The starting design is a helical minibinder that lies against the bacterial HTH-type transcriptional regulator ImmR. All structures and binding effects described here are computed, and none has been measured.

Target: MKYKVKIQELRKEKGLSQQELADKLNISQMMISKYENKSIDPSLERLVEIASILDVSLDELVEFNKIHDKYSKEIKNKW

Starting design: SNLTVDEAVDATIETIRAHPGFANLDTEDGQVAYLLLAIALDRLFLLARARGETVSEAQVQRILEAARRVGGEREAATAREVYEIVRAFREPR

The two are predicted to dock like this:
Amino acid sequence: MKYKVKIQELRKEKGLSQQELADKLNISQMMISKYENKSIDPSLERLVEIASILDVSLDELVEFNKIHDKYSKEIKNKW
Amino acid sequence: SNLTVDEAVDATIETIRAHPGFANLDTEDGQVAYLLLAIALDRLFLLARARGETVSEAQVQRILEAARRVGGEREAATAREVYEIVRAFREPR
């Protein structure tokens, strides 16, 4: 896995249930559960939408593993 | 951040030029590269909003042209798709 998506962590930090997030996204709670247990990867569009709904930046939502993290750090260092 | 919007555009272009995945979308590196582009564009929109500015069409064209030069027309088209996705959720209506 090149990166992980911290949906569960950030959802819980914002005080939302799976159903509440599902309602905001207009999808099923089962789909939220699949995102959180990694059985389905969200599309890019879904990731940006989730970040917007949770009021977090996309780079807060996505964590790269060490092998691929150098490019993420380059973006962070320049910004 | 202390960057101007133009400097952030320059930084986005430097990322495109540096990351090998922008030369070929069909690789695992290509998939990671375009997620990194989405992250850079997300920050660019948030920076512009914080400064009371917008991302101009000229600035977008500079980014797309960087993708076209590194990869080709397919890479530029994908960069535009990523831009439109991020803009849809970050730019006010």

The binder's helix 2 runs through the middle of the interface, covering the target's L44, L58 and F64. Helix 4 rests beside it on the target's E45, V48 and E49, while helix 1 and nearby loops meet the target's C-terminal stretch from Y71 to W79. Mutations are always in the binder, and each round is made from, and compared with, the best design so far.

The first round, A38→D/I39→L, changes neighbors in helix 2: A38 touches the target's L44, and I39 its L58, D59 and F64. The variant is predicted to bind far more weakly. No reliable pose emerges, so its contacts cannot be read, but pressing a carboxylate against leucine is a plausible cost.

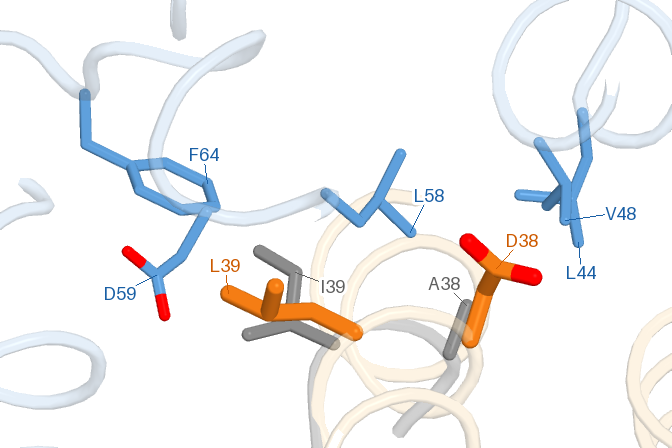
A38→D/I39→L overlaid on the earlier pose near target L44, L58 and F64, with old side chains gray, new ones orange and target residues blue. Here and below, any dashes link polar atoms that lie close in one sampled model; only those that persist from model to model count as bonds in the text.

V32→W enlarges a side chain that lies on the target's K2 and F64. Predicted affinity is essentially unchanged, and valine stays. Tryptophan also reaches the target's Y3 and hydrogen-bonds to its H68, so there seems to be room here, but extra contacts need not bring a gain.

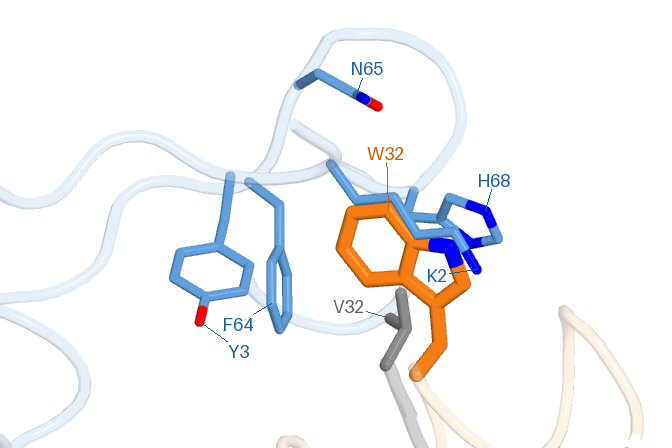
V32→W beside target K2, Y3, F64 and H68.

In A8→D/I85→P, the alanine sits against the target's W79 and the isoleucine against its E45 and V48. The pair is expected to reduce affinity. D8 only grazes W79, and P85 loses V48. Proline also lacks the backbone NH that a helix uses, so it may disturb helix 4.

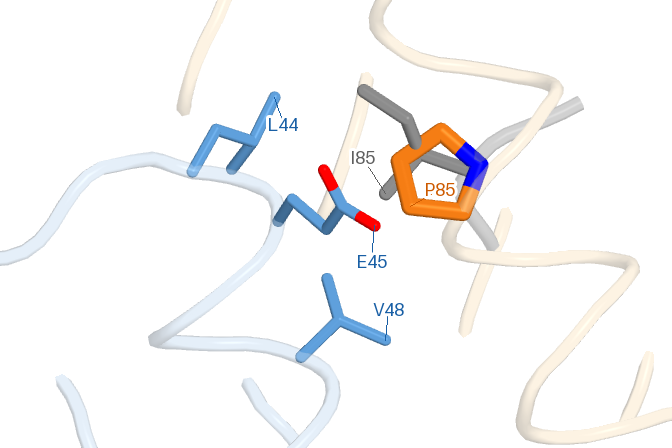
I85→P near target L44, E45 and V48.

D42→N/R90→L replaces two side chains that hydrogen-bond to the target's backbone, at L58 and V56 respectively. Binding is predicted to be much weaker. Both bonds vanish, and L90 finds no stable partner. Backbone groups are fixed in place and demand well-positioned partners, which may explain the size of the loss.

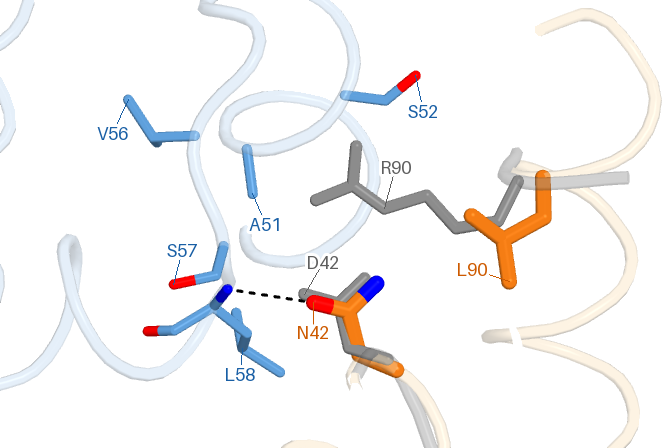
D42→N/R90→L around target V56, S57 and L58.

Next comes E28→A/F89→N. E28 forms a salt bridge with the target's K2, and F89 spreads over its E45, V48 and E49. This design is predicted to bind more weakly. The salt bridge goes, and N89 loses E45, although its backbone bonds to the target's S52. Lost charge pairing and lost aromatic surface could both contribute.

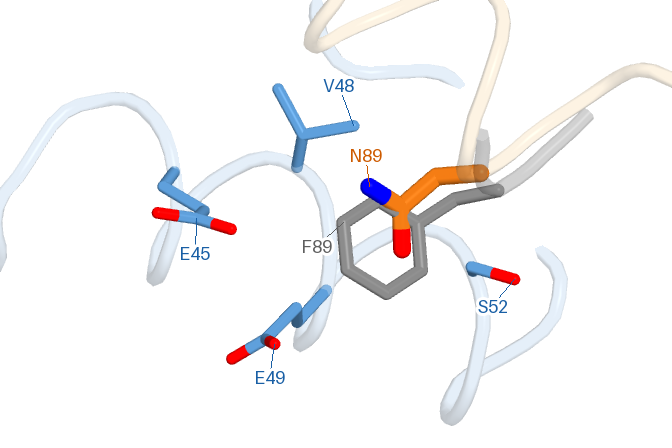
F89→N facing target E45, V48, E49 and S52.

A18→D/L35→F alters an alanine that skims the target's Y71 and a leucine resting on its Y3 and F64. Expected affinity holds steady, and neither change is kept. F35 trades F64 for the target's L44, L47 and V62, staying in nonpolar company. D18 pairs with the target's K78 but also approaches its like-charged E74, effects that may cancel.

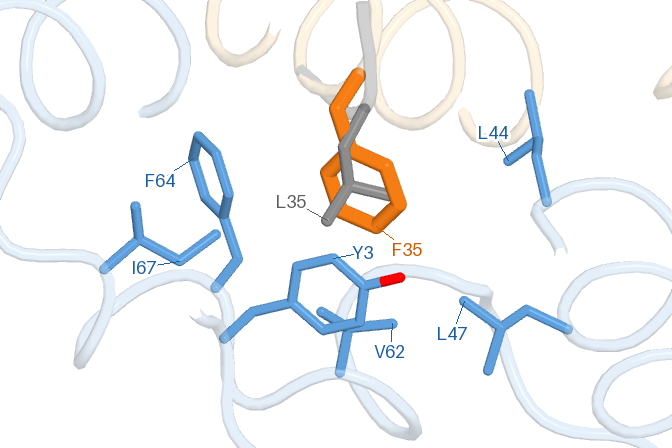
L35→F among target Y3, L44, L47, V62 and F64.

A38→P/F89→Y revisits the alanine on the target's L44 and the ring over its E45, V48 and E49. The prediction is weaker binding. P38 still touches L44 but probably strains helix 2, while Y89 no longer covers E45.

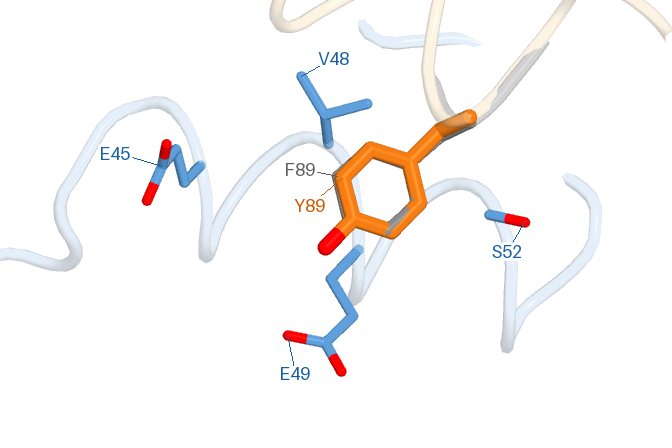
F89→Y beside target E45, V48 and E49.

S1→A/L47→Y involves two residues near the target's W79: serine bonds to its backbone, and leucine barely reaches it. Together the mutations are expected to reduce affinity. A1 loses its hold, Y47 settles on W79, and the binder's R43 exchanges its salt bridge with the target's D59 for a bond to the W79 backbone. The bulky ring may be redirecting that arginine.

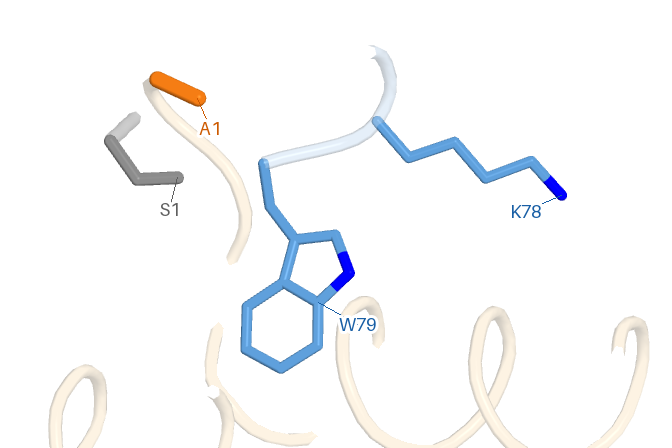
S1→A near target K78 and W79.

E28→D/R90→E shortens the salt-bridge partner of the target's K2 and reverses the charge of the residue bonded to its V56 backbone. A large drop in affinity is predicted. D28 touches K2 without the salt bridge, and E90 makes no lasting contact. Arginine can donate a hydrogen bond to a backbone carbonyl, whereas a carboxylate cannot.

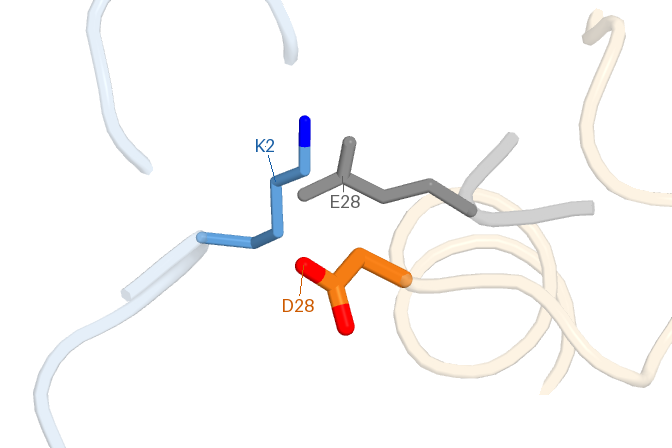
E28→D next to target K2.

N24→A/R43→N pairs a loop residue that has no regular target contact with an arginine that bridges to the target's D59, bonds to its I75 backbone and touches I75, K76 and W79. The variant is predicted to bind more tightly and becomes the best design so far. N43 keeps only W79, A24 stays off the target, and the binder's I85 picks up the target's L44. These contacts do not readily explain the gain.

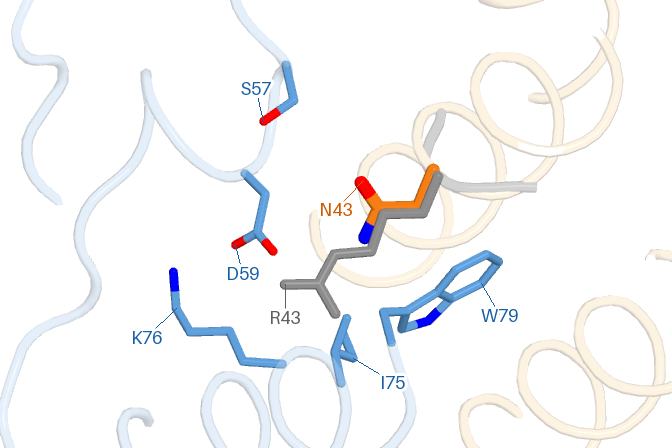
R43→N near target D59, I75, K76 and W79.

A18→L/L35→R returns to the alanine at the edge of the target's Y71 and the leucine on its Y3 and F64. Affinity is expected to fall. L18 makes only glancing contact, and R35 keeps just Y3. A nonpolar patch that accepted phenylalanine probably suits a charged group poorly.

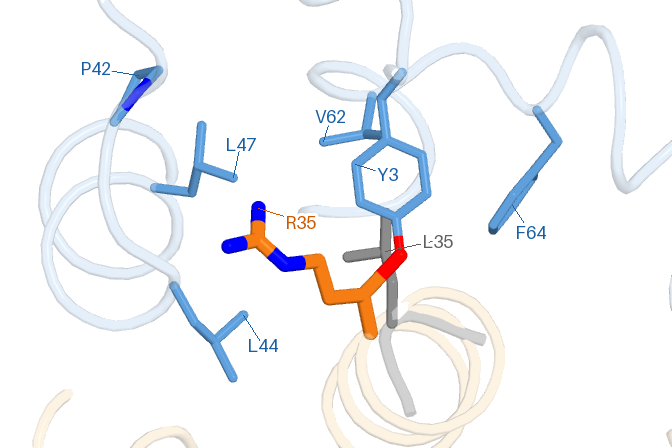
L35→R amid target Y3, L44, V62 and F64.

L3→V/A38→V puts valine in place of residues touching the target's W79 and L44, respectively. The result is predicted to bind more weakly. V3 loses W79, and V38 contacts the target's L58 instead of L44. The binder's I39 also loses the target's D59, suggesting that added bulk shifts helix 2.

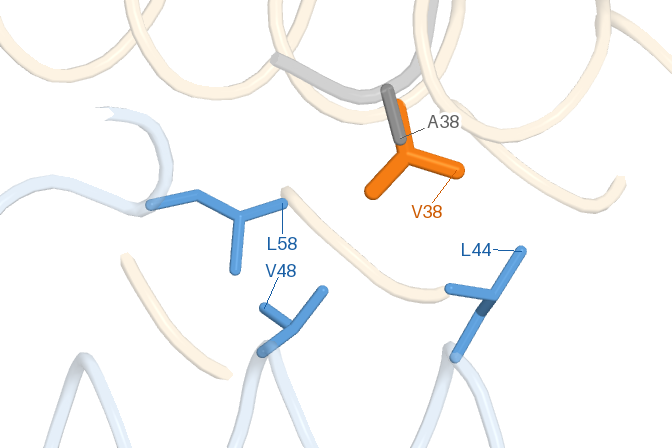
A38→V near target L44, V48 and L58.

V32→I/N43→R extends the valine, now on the target's K2, F64 and H68, and restores arginine where asparagine touches only its W79. This combination is expected to enhance affinity and is carried forward, along with A24. I32 swaps F64 for the target's Y71, and R43 recovers the D59 salt bridge and the I75 backbone bond. Both removing and restoring R43 have thus accompanied predicted gains, so the partner mutations may be responsible, though neither is tested alone.

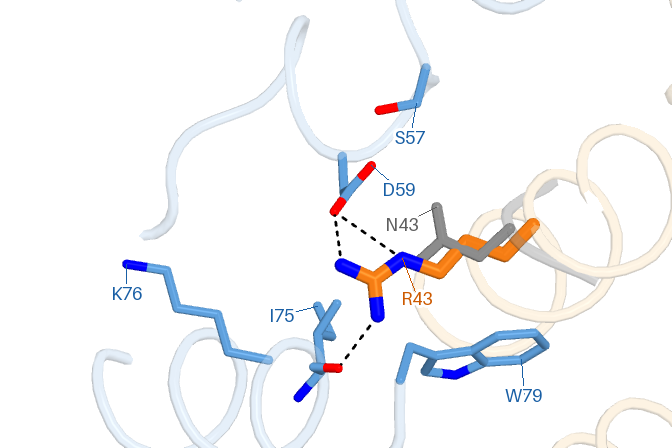
N43→R beside target D59, I75 and W79.

In I85→V/R90→A, isoleucine lies on the target's L44, E45 and V48, while arginine touches its A51 and bonds to its V56 backbone. Predicted binding is far weaker. V85 keeps the same partners, but A90 makes no stable contact. Three different replacements of R90 have now accompanied large losses, strongly implicating it even though each came with another mutation.

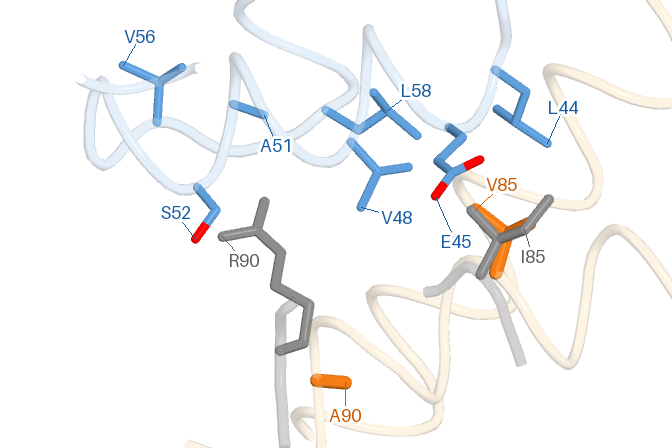
I85→V/R90→A near target L44, V48, A51 and V56.

L41→I changes a helix 2 residue with no persistent target contact. Predicted affinity stays about the same, so leucine remains. Isoleucine does not engage the target either, as might be expected of a conservative swap away from the interface.

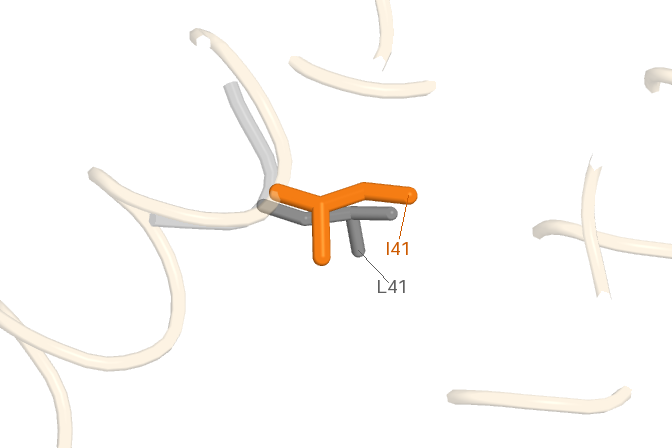
L41→I, with no target residue close enough to show.

L47→V shrinks another helix 2 residue, which has no stable target contact in the current design. The variant is predicted to bind more tightly and is kept. V47 merely brushes the target's W79, but salt bridges appear from the binder's E14 to the target's K78 and from the binder's R49 to the target's D55, while R43 releases the target's I75. The benefit is probably indirect, with a smaller side chain letting the helices settle differently.

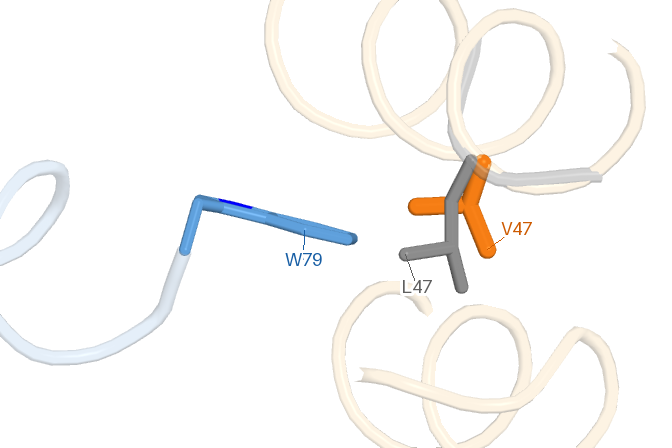
L47→V near target W79.

A11→H/A40→V enlarges two alanines, the first against the target's K78 and W79, the second just within reach of W79. No appreciable change in affinity is predicted, and both alanines stay. H11 bonds to the K78 backbone and V40 rests on W79, so this region appears to tolerate bulk without rewarding it.

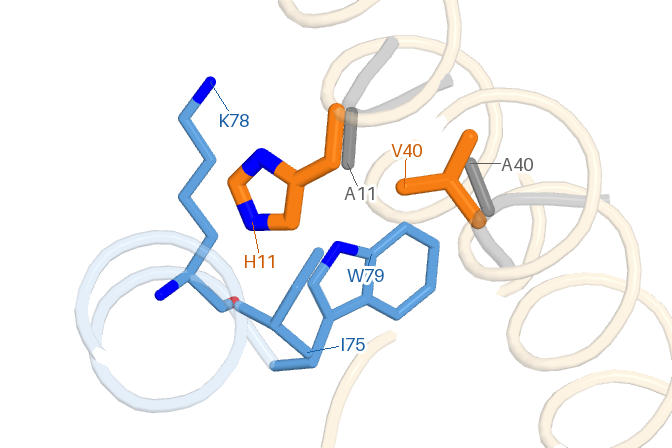
A11→H/A40→V around target I75, K78 and W79.

The overall best design carries N24→A/V32→I/L47→V. It has a confidently modelled interface and is predicted to bind far more tightly than the start.

Final design: SNLTVDEAVDATIETIRAHPGFAALDTEDGQIAYLLLAIALDRLFLVARARGETVSEAQVQRILEAARRVGGEREAATAREVYEIVRAFREPR

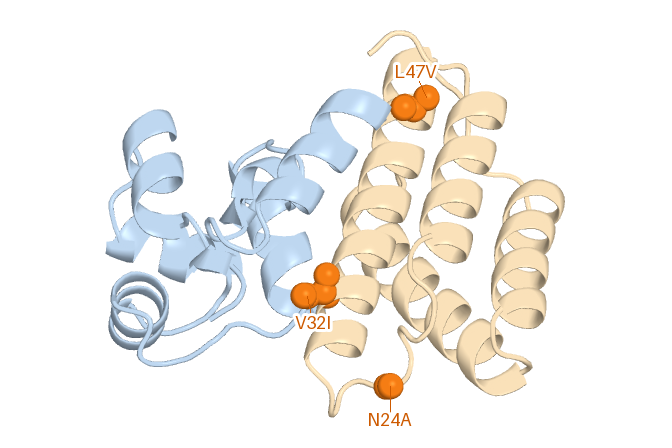
The final complex, with the target pale blue, the binder pale orange and side chains that differ from the start as orange spheres.

For this target, the predictions favor a nonpolar core flanked by backbone hydrogen bonds. The clearest preference is arginine at binder position 90, bonded to the target's V56 backbone; D42, bonded to the target's L58 backbone, also looks worth keeping. In the core, they favor leucine or phenylalanine at binder position 35 and a small alanine at 38, with L36 and I39 covering the target's F64, L58 and I75. The binder's I85 and F89 suit the target's helix from L44 to E49. Most of these preferences are inferred from paired mutations.

Toward the edges, the predictions favor isoleucine at binder position 32 and a compact valine at 47, with salt bridges to the target's D55, D59 and K78, although R43 does not appear essential. They disfavor losing R90, placing charges on nonpolar patches and putting proline in the contacting helices, and they give little reason to enlarge side chains simply to add contacts.